The target is peptidyl-tRNA hydrolase, an enzyme that frees tRNA from unfinished peptides. Its site here is a largely helical surface, with a nonpolar middle bordered by positively charged side chains.

Target sequence: MKQVICMRHDLKMRRGKQIAQGAHASMAFLSDRLREKGAISLDDFSEVERTWLSAAFAKVCCRIDSEDELMEIHDKAVAAGLEVHLITDSGRTEFHGQPTRTCLAIGPDLAEKIDEITGHLQLL

Starting minibinder, 63 residues: STEEEEVDEVEEEFEEIVDNTTEEEVLEKGEELLQKYMENGGSPLALLLLMEMMIMAEMMMES

A model of the two together, with the target as the first chain:
């Protein structure tokens, strides 16, 4: 099991911002369900998600160099039926007030499924 | 909401740690921040975000 985070390196985000964006992406499948239902239980998750949550939270971070590349990965992951969470920063503190797509997370899921989509990307 | 504000606060505090301390100190100061929020009854989302930010920081420093 793993989760892959695809991070836009071309945006030149400060390290703290980059880390925060990745954290939002990684936790989104959990936090979205918590916000939607007011509580979460293990029944709200697939078997692969439950396995990942009970283990070491294995993550891989990959480099993306454009919005177009990020969206291509997003669209492929959605078409494959994978859990995908795209992060759009509001632009409040960076990006001159422009809402900006910064990263996404795929999974948690079987590494084989995710590698078909992200296996060619450079590690960040 | 107050939970949303707390999430924003913890995020900004950890970003400041990462940007203003050495890589060797980031996790130590992050643990201090985590302890602060745990002792003050931090919300589940704020604690989750902080833990995830620390995992991300550790992972990215190893690369």
């Amino acid at each position: 099991m793993k989760q892959v985070i695809c991070m836009r390196h071309d945006l030149k985000m400060r390290r703290g911002k980059q880390i925060a964006q990745g954290a939002h992406a990684s936790m989104a499948f959990l936090s979205d369900r918590l916000r939607e239902k007011g509580a979460i239980s293990l029944d709200d998750f697939s078997e692969v998600e439950r396995t990942w949550l009970s283990a070491a939270f294995a993550k891989v971070c990959c480099r993306i160099d454009s919005e177009d590349e990020l969206m291509e990965i997003h669209d492929k992951a959605v078409a494959a039926g994978l859990e995908v969470h795209l992060i759009t920063d509001s632009g409040r503190t960076e990006f001159h007030g422009q809402p900006t797509r910064t990263c996404l997370a795929i999974g948690p899921d079987l590494a084989e499924k995710i590698d078909e989509i992200t296996g060619h990307l450079q590690l960040l | 909401s107050t939970e949303e504000e707390e999430v924003d606060e913890v995020e900004e505090e950890f970003e400041e740690i990462v940007d203003n301390t050495t890589e060797e100190e980031v996790l130590e100061k992050g643990e201090e921040l985590l302890q602060k929020y745990m002792e003050n009854g931090g919300s589940p989302l704020a604690l989750l975000l902080l833990m995830e930010m620390m995992i991300m920081a550790e992972m990215m420093m190893e690369s």

The binder's third helix lies against target Ile19, Ala23 and Met27, while its first helix brings acidic side chains toward target Arg14 and His24. All structures and binding effects described here are computed, not measured.

What happens when E11V, L45M, L48I and A57I are made together?

Prediction: Modelled binding is much weaker, so the starting design remains the current lead. Binder Glu11 hydrogen-bonds to target His24, which valine cannot do and scarcely reaches. The other changed residues, all in the third helix, keep their partners, but binder Met53 loses target Ile19 and binder Met60 loses target Gln18. Both the missing bond and the shifted packing may contribute.

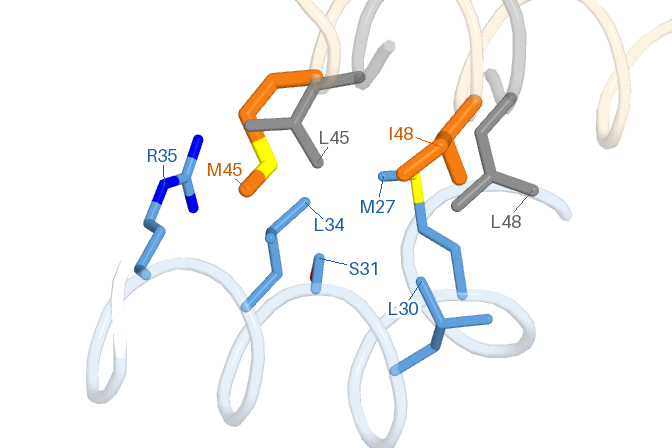
L45M and L48I beside target Met27, Leu30 and Leu34, with old side chains gray, new ones orange and target residues blue. Here and below, any dashes link polar atoms that lie close in one sampled model; a bond that most other predictions lack is treated as absent in the text.

How does the binder fare with E4D, E11L, D19Q and E52V?

Prediction: Binding is expected to be far weaker, and the mutant cannot be placed reliably on the target. In the current lead, Glu4, Asp19 and Glu52 form salt bridges with target Arg35, Arg14 and Lys59, respectively, and binder Glu11 bonds to target His24. Disturbing these together may cost too much, though no single change can be blamed.

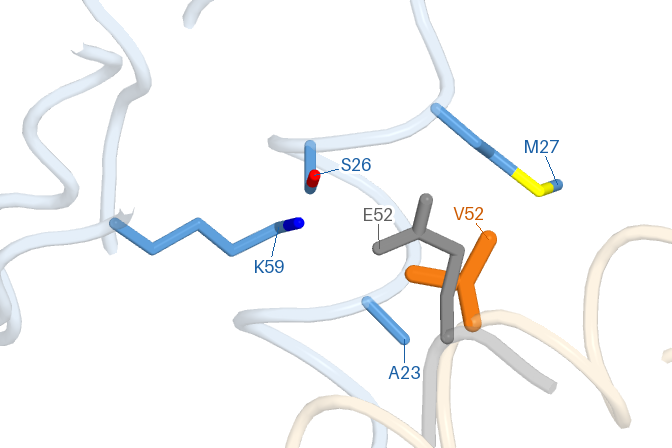
E52V with target Ala23, Ser26, Met27 and Lys59.

What about E15I, M53E, M56R and A57G?

Prediction: Computed binding is much weaker, with no dependable bound structure. Binder Met53 and Met56 ordinarily cover nonpolar surface around target Ala23, where burying charges is probably costly. Glycine may also loosen the third helix, while isoleucine removes a first-helix charge near target Lys17.

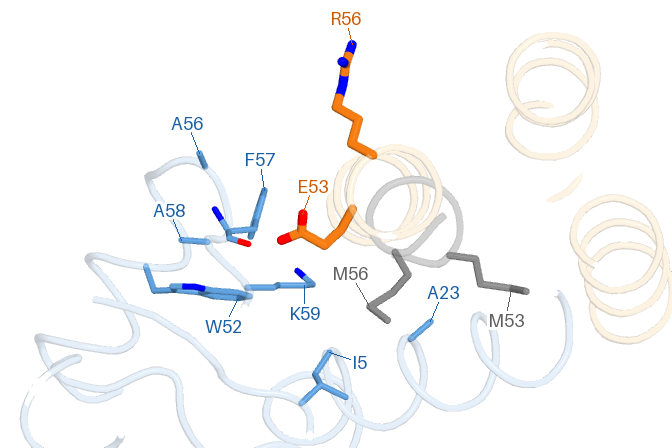
M53E and M56R, laid onto the earlier design's pose, near target Ile5, Ala23 and Lys59.

What does S63Q do at the binder's last residue?

Prediction: Modelled binding is stronger, and this mutant becomes the current lead. Serine hydrogen-bonds to the backbone of target Leu124; the longer glutamine bonds instead to the backbone of target Cys61, in a strand. That may anchor the tail better, enough to outweigh the loss of the salt bridge between binder Glu23 and target Arg15.

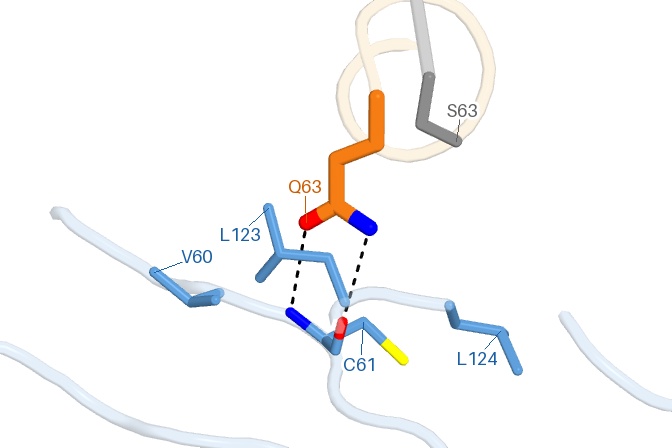
S63Q with target Val60, Cys61, Leu123 and Leu124.

From there, where do F14I, L45D, E52D and Q63R take the design?

Prediction: They give far weaker predicted binding. Binder Leu45 rests against target Ser31, Leu34 and Arg35, packing that the short, charged aspartate largely gives up. Binder Arg63 loses the backbone bond to target Cys61, and binder Ile14 makes no lasting contact. Binder Asp52 keeps its polar links to target Ser26 and Lys59, so positions 45 and 63 seem likelier causes.

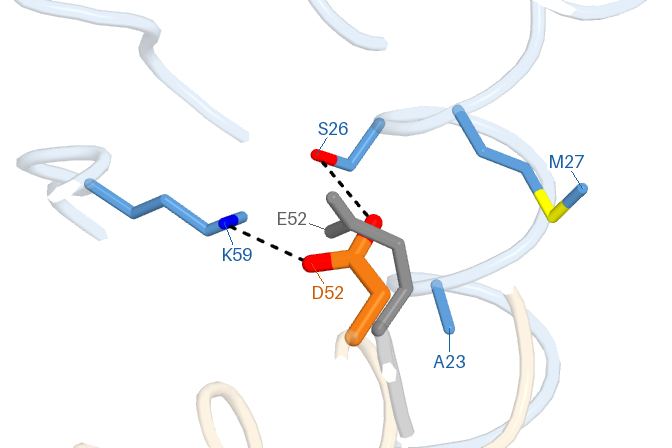
E52D beside target Ala23, Ser26, Met27 and Lys59.

What follows from E11Q, E52L, M53P and M60V?

Prediction: Expected binding is much weaker, and no trustworthy arrangement emerges. Binder Met53 sits within the third helix, against target Ile19, Ala20 and Ala23. Proline lacks the backbone hydrogen that a helix uses for bonding and could distort this stretch, although the accompanying changes also alter interface residues.

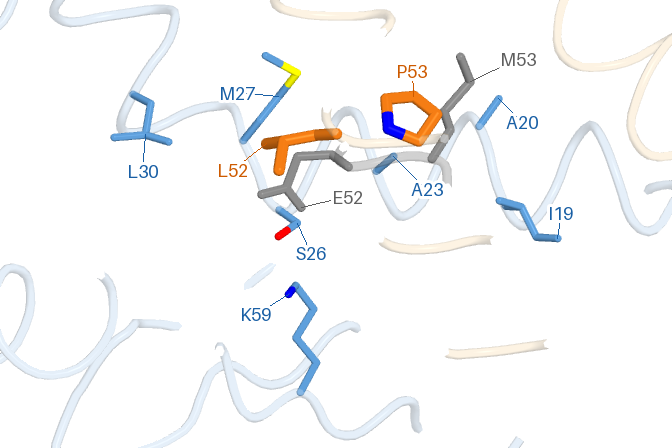
E52L and M53P near target Ile19, Ala23, Met27 and Lys59.

How do L45M, E52T, M56V and M59T play out?

Prediction: Computed binding is stronger, and all four changes join Gln63 in the current lead. Binder Thr52 gives up the links to target Ser26 and Lys59 but still rests on target Ala23 and Met27. Binder Val56 trades target Gly22 for Ile19, and binder Met45 keeps leucine's partners. Binder Thr59 retains only target Lys59, while binder Met60 gains target Cys61 and Leu124. Smaller side chains may let the helix settle more snugly, but the credit belongs to the set.

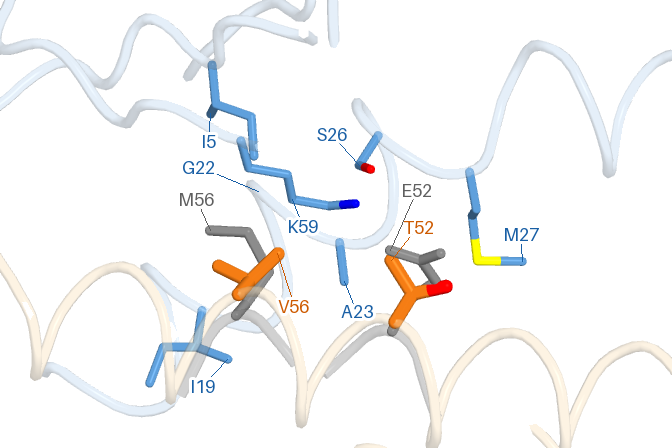
M56V and E52T with target Ile19, Ala23, Met27 and Lys59.

What is the effect of L49F, in the third helix?

Prediction: Modelled binding is essentially unchanged, so leucine stays. The ring keeps target His24 and Met27 and adds target Ala20 and Ala23, but binder Glu11 stops packing against that histidine. The gains and the loss may cancel.

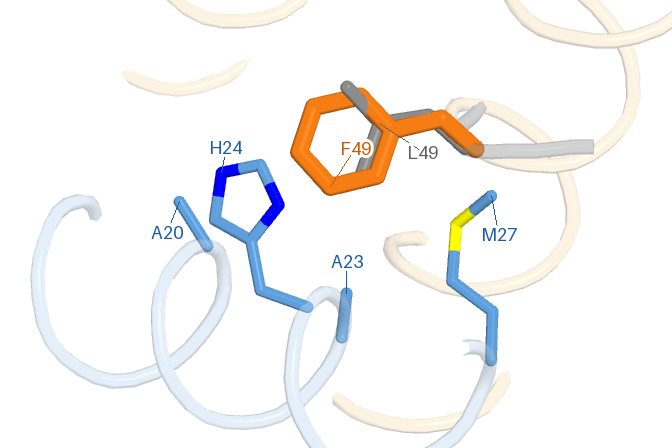
L49F among target Ala20, Ala23, His24 and Met27.

And M60I, near the end of that helix?

Prediction: Expected binding holds about level, and the change is not kept. Isoleucine retains target Cys61 and Leu124 but lets go of target Arg15, which regains its salt bridge with binder Glu23. Either hydrophobic side chain seems to serve here.

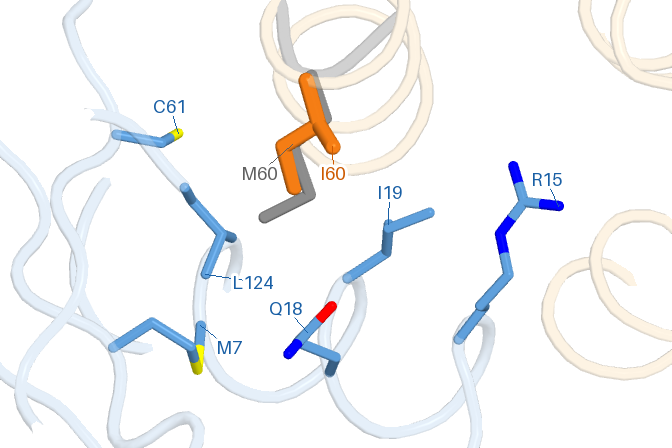
M60I near target Arg15, Cys61 and Leu124.

How does the first helix respond to E15N?

Prediction: The mutant shows weaker computed binding. Binder Glu15 forms a salt bridge with target Arg14 and lies against target Gly16 and Ala20. The shorter, neutral asparagine keeps only the glycine contact, and binder Glu11 loses its packing on target His24. This isolated change suggests that charge, reach or both matter at position 15.

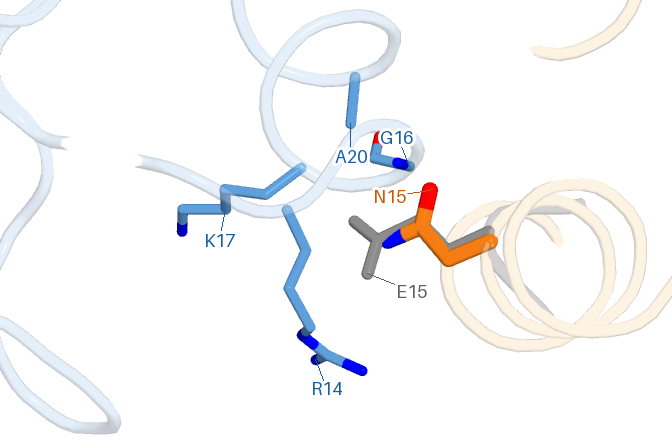
E15N with target Arg14, Gly16, Lys17 and Ala20.

What if E15N comes with L48I, T59Q and Q63V?

Prediction: Modelled binding is far weaker than the current lead's. Binder Asn15 again lacks the salt bridge, and binder Val63 loses hold of target Cys61 and Leu123. Since binder Ile48 and Gln59 keep their partners, the released tail plausibly explains the added cost.

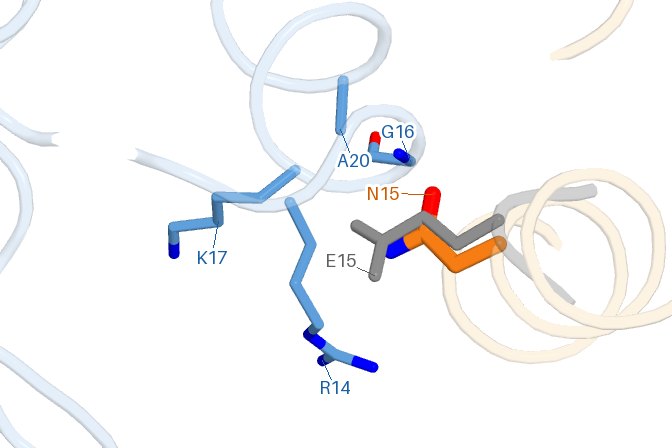
E15N in this combination, beside target Arg14, Gly16 and Ala20.

What comes of E11K, A57L, M61R and Q63A?

Prediction: Much weaker binding is expected. Binder Lys11 loses target His24 and brings positive charge toward an already basic site, while binder Ala63 loses the bond to target Cys61. Binder Leu57 still meets target Ile19, and binder position 61 only brushes target Arg15 either way. The lost hydrogen bonds are the most visible suspects.

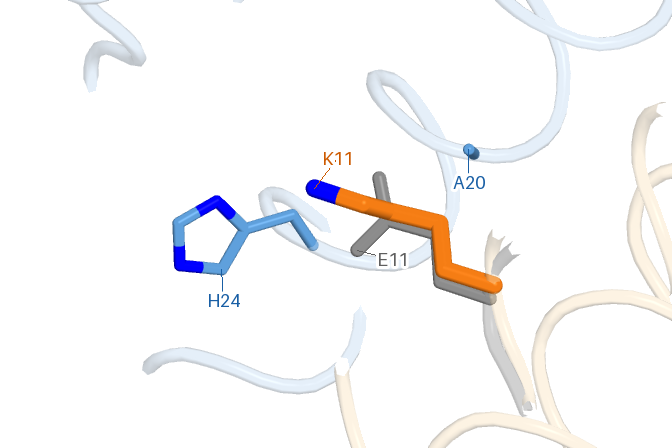
E11K with target Ala20 and His24.

Where does V7M leave the design?

Prediction: Computed binding stays about the same, and valine is retained. Binder Val7, in the first helix, has no persistent target contact, and methionine merely grazes target Met27 and Arg35. Binder Glu11 also loses its packing on target His24. Position 7 may be too peripheral to add much.

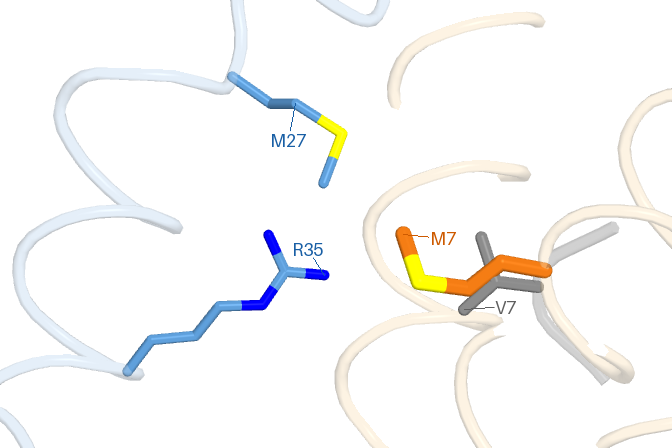
V7M near target Met27 and Arg35.

What do V18D, I55Y, M60E and Q63R bring?

Prediction: Modelled binding becomes far weaker, and the binder's placement is uncertain. In the current lead, Val18 covers target Arg15, Gly16 and Ile19, while binder Met60 meets target Arg15, Cys61 and Leu124. Acids may be hard to bury there despite the nearby arginine. Tyrosine also adds bulk beside target Phe57, and the tail's glutamine is gone, so the causes cannot be separated.

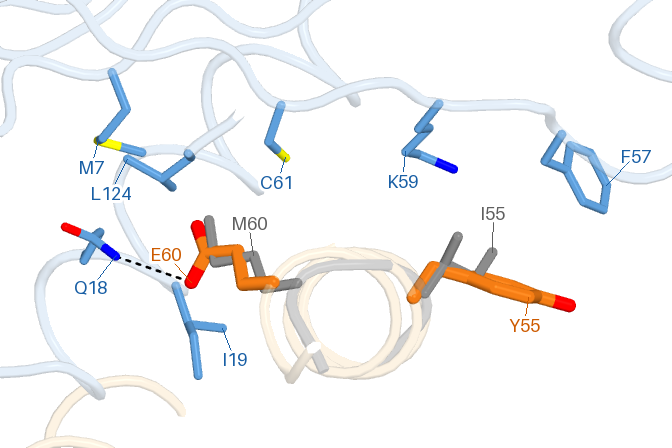
M60E and I55Y near target Phe57, Lys59, Cys61 and Leu124.

How about F14L, E15S, L49V and V56W?

Prediction: Expected binding is much weaker, without a reliable complex to inspect. Binder Val56 fits among target Ile19, Ala23 and Lys59; methionine is accommodated at this position in earlier designs, but tryptophan's rigid rings may not be. Serine removes the charge facing target Arg14, and binder positions 14 and 49 both lose bulk.

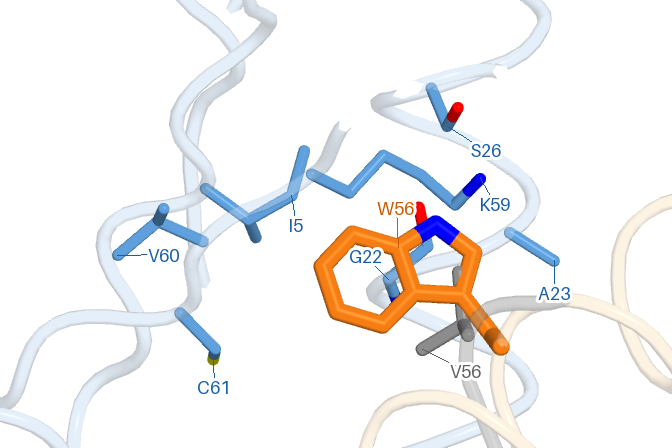
V56W with target Ile5, Gly22, Ala23 and Lys59.

What results from A57M, T59V, M60Y and Q63I?

Prediction: Computed binding is weaker. Binder Tyr60 gains a hydrogen bond to target Gln18, and binder Met57 and Val59 keep their partners. However, binder Ile63 has no stable contact, and binder Met53 loses target Ile19. Those losses may outweigh whatever tyrosine offers.

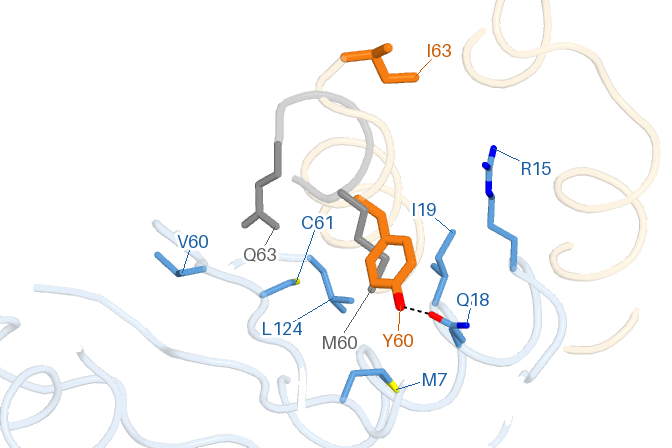
M60Y and Q63I near target Gln18, Ile19, Cys61 and Leu124.

The best design overall carries L45M, E52T, M56V, M59T and S63Q. Its predicted binding is far stronger than the starting design's, and its interface is modelled with confidence.

Final sequence: STEEEEVDEVEEEFEEIVDNTTEEEVLEKGEELLQKYMENGGSPMALLLLMTMMIVAETMMEQ

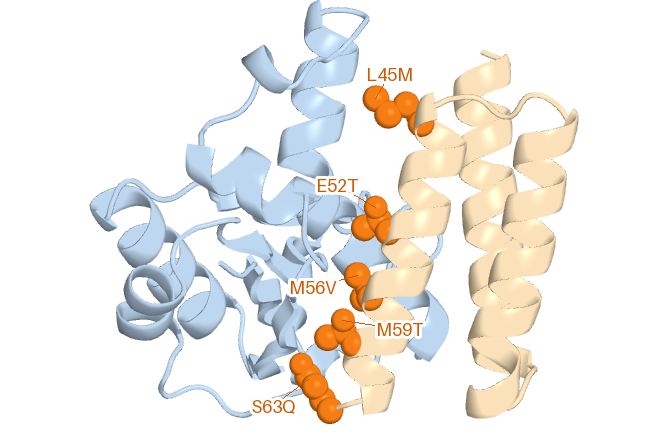
The final complex, with the target pale blue, the binder pale orange and side chains that differ from the start as orange spheres.

So what does this target want? The predictions favor a mostly nonpolar face on the binder's third helix: Met45, Leu48, Leu49, Met53 and Ala57 along the target surface from Ile19 to Arg35, binder Ile55 against target Phe57, and methionine or isoleucine at binder position 60. Compact binder Thr52, Val56 and Thr59 are favored as a set with Met45.

Around that core, the predictions favor binder Glu11 bonding to target His24, binder Glu15 and Asp19 pairing with target Arg14, binder Val18 covering target Ile19, and binder Gln63 reaching the backbone of target Cys61. Of these, only positions 15 and 63 are supported by isolated changes. Judging from combined mutants, the predictions disfavor new charges on the nonpolar face, proline or glycine within the third helix, a bulky ring at position 56, and replacing the tail's glutamine.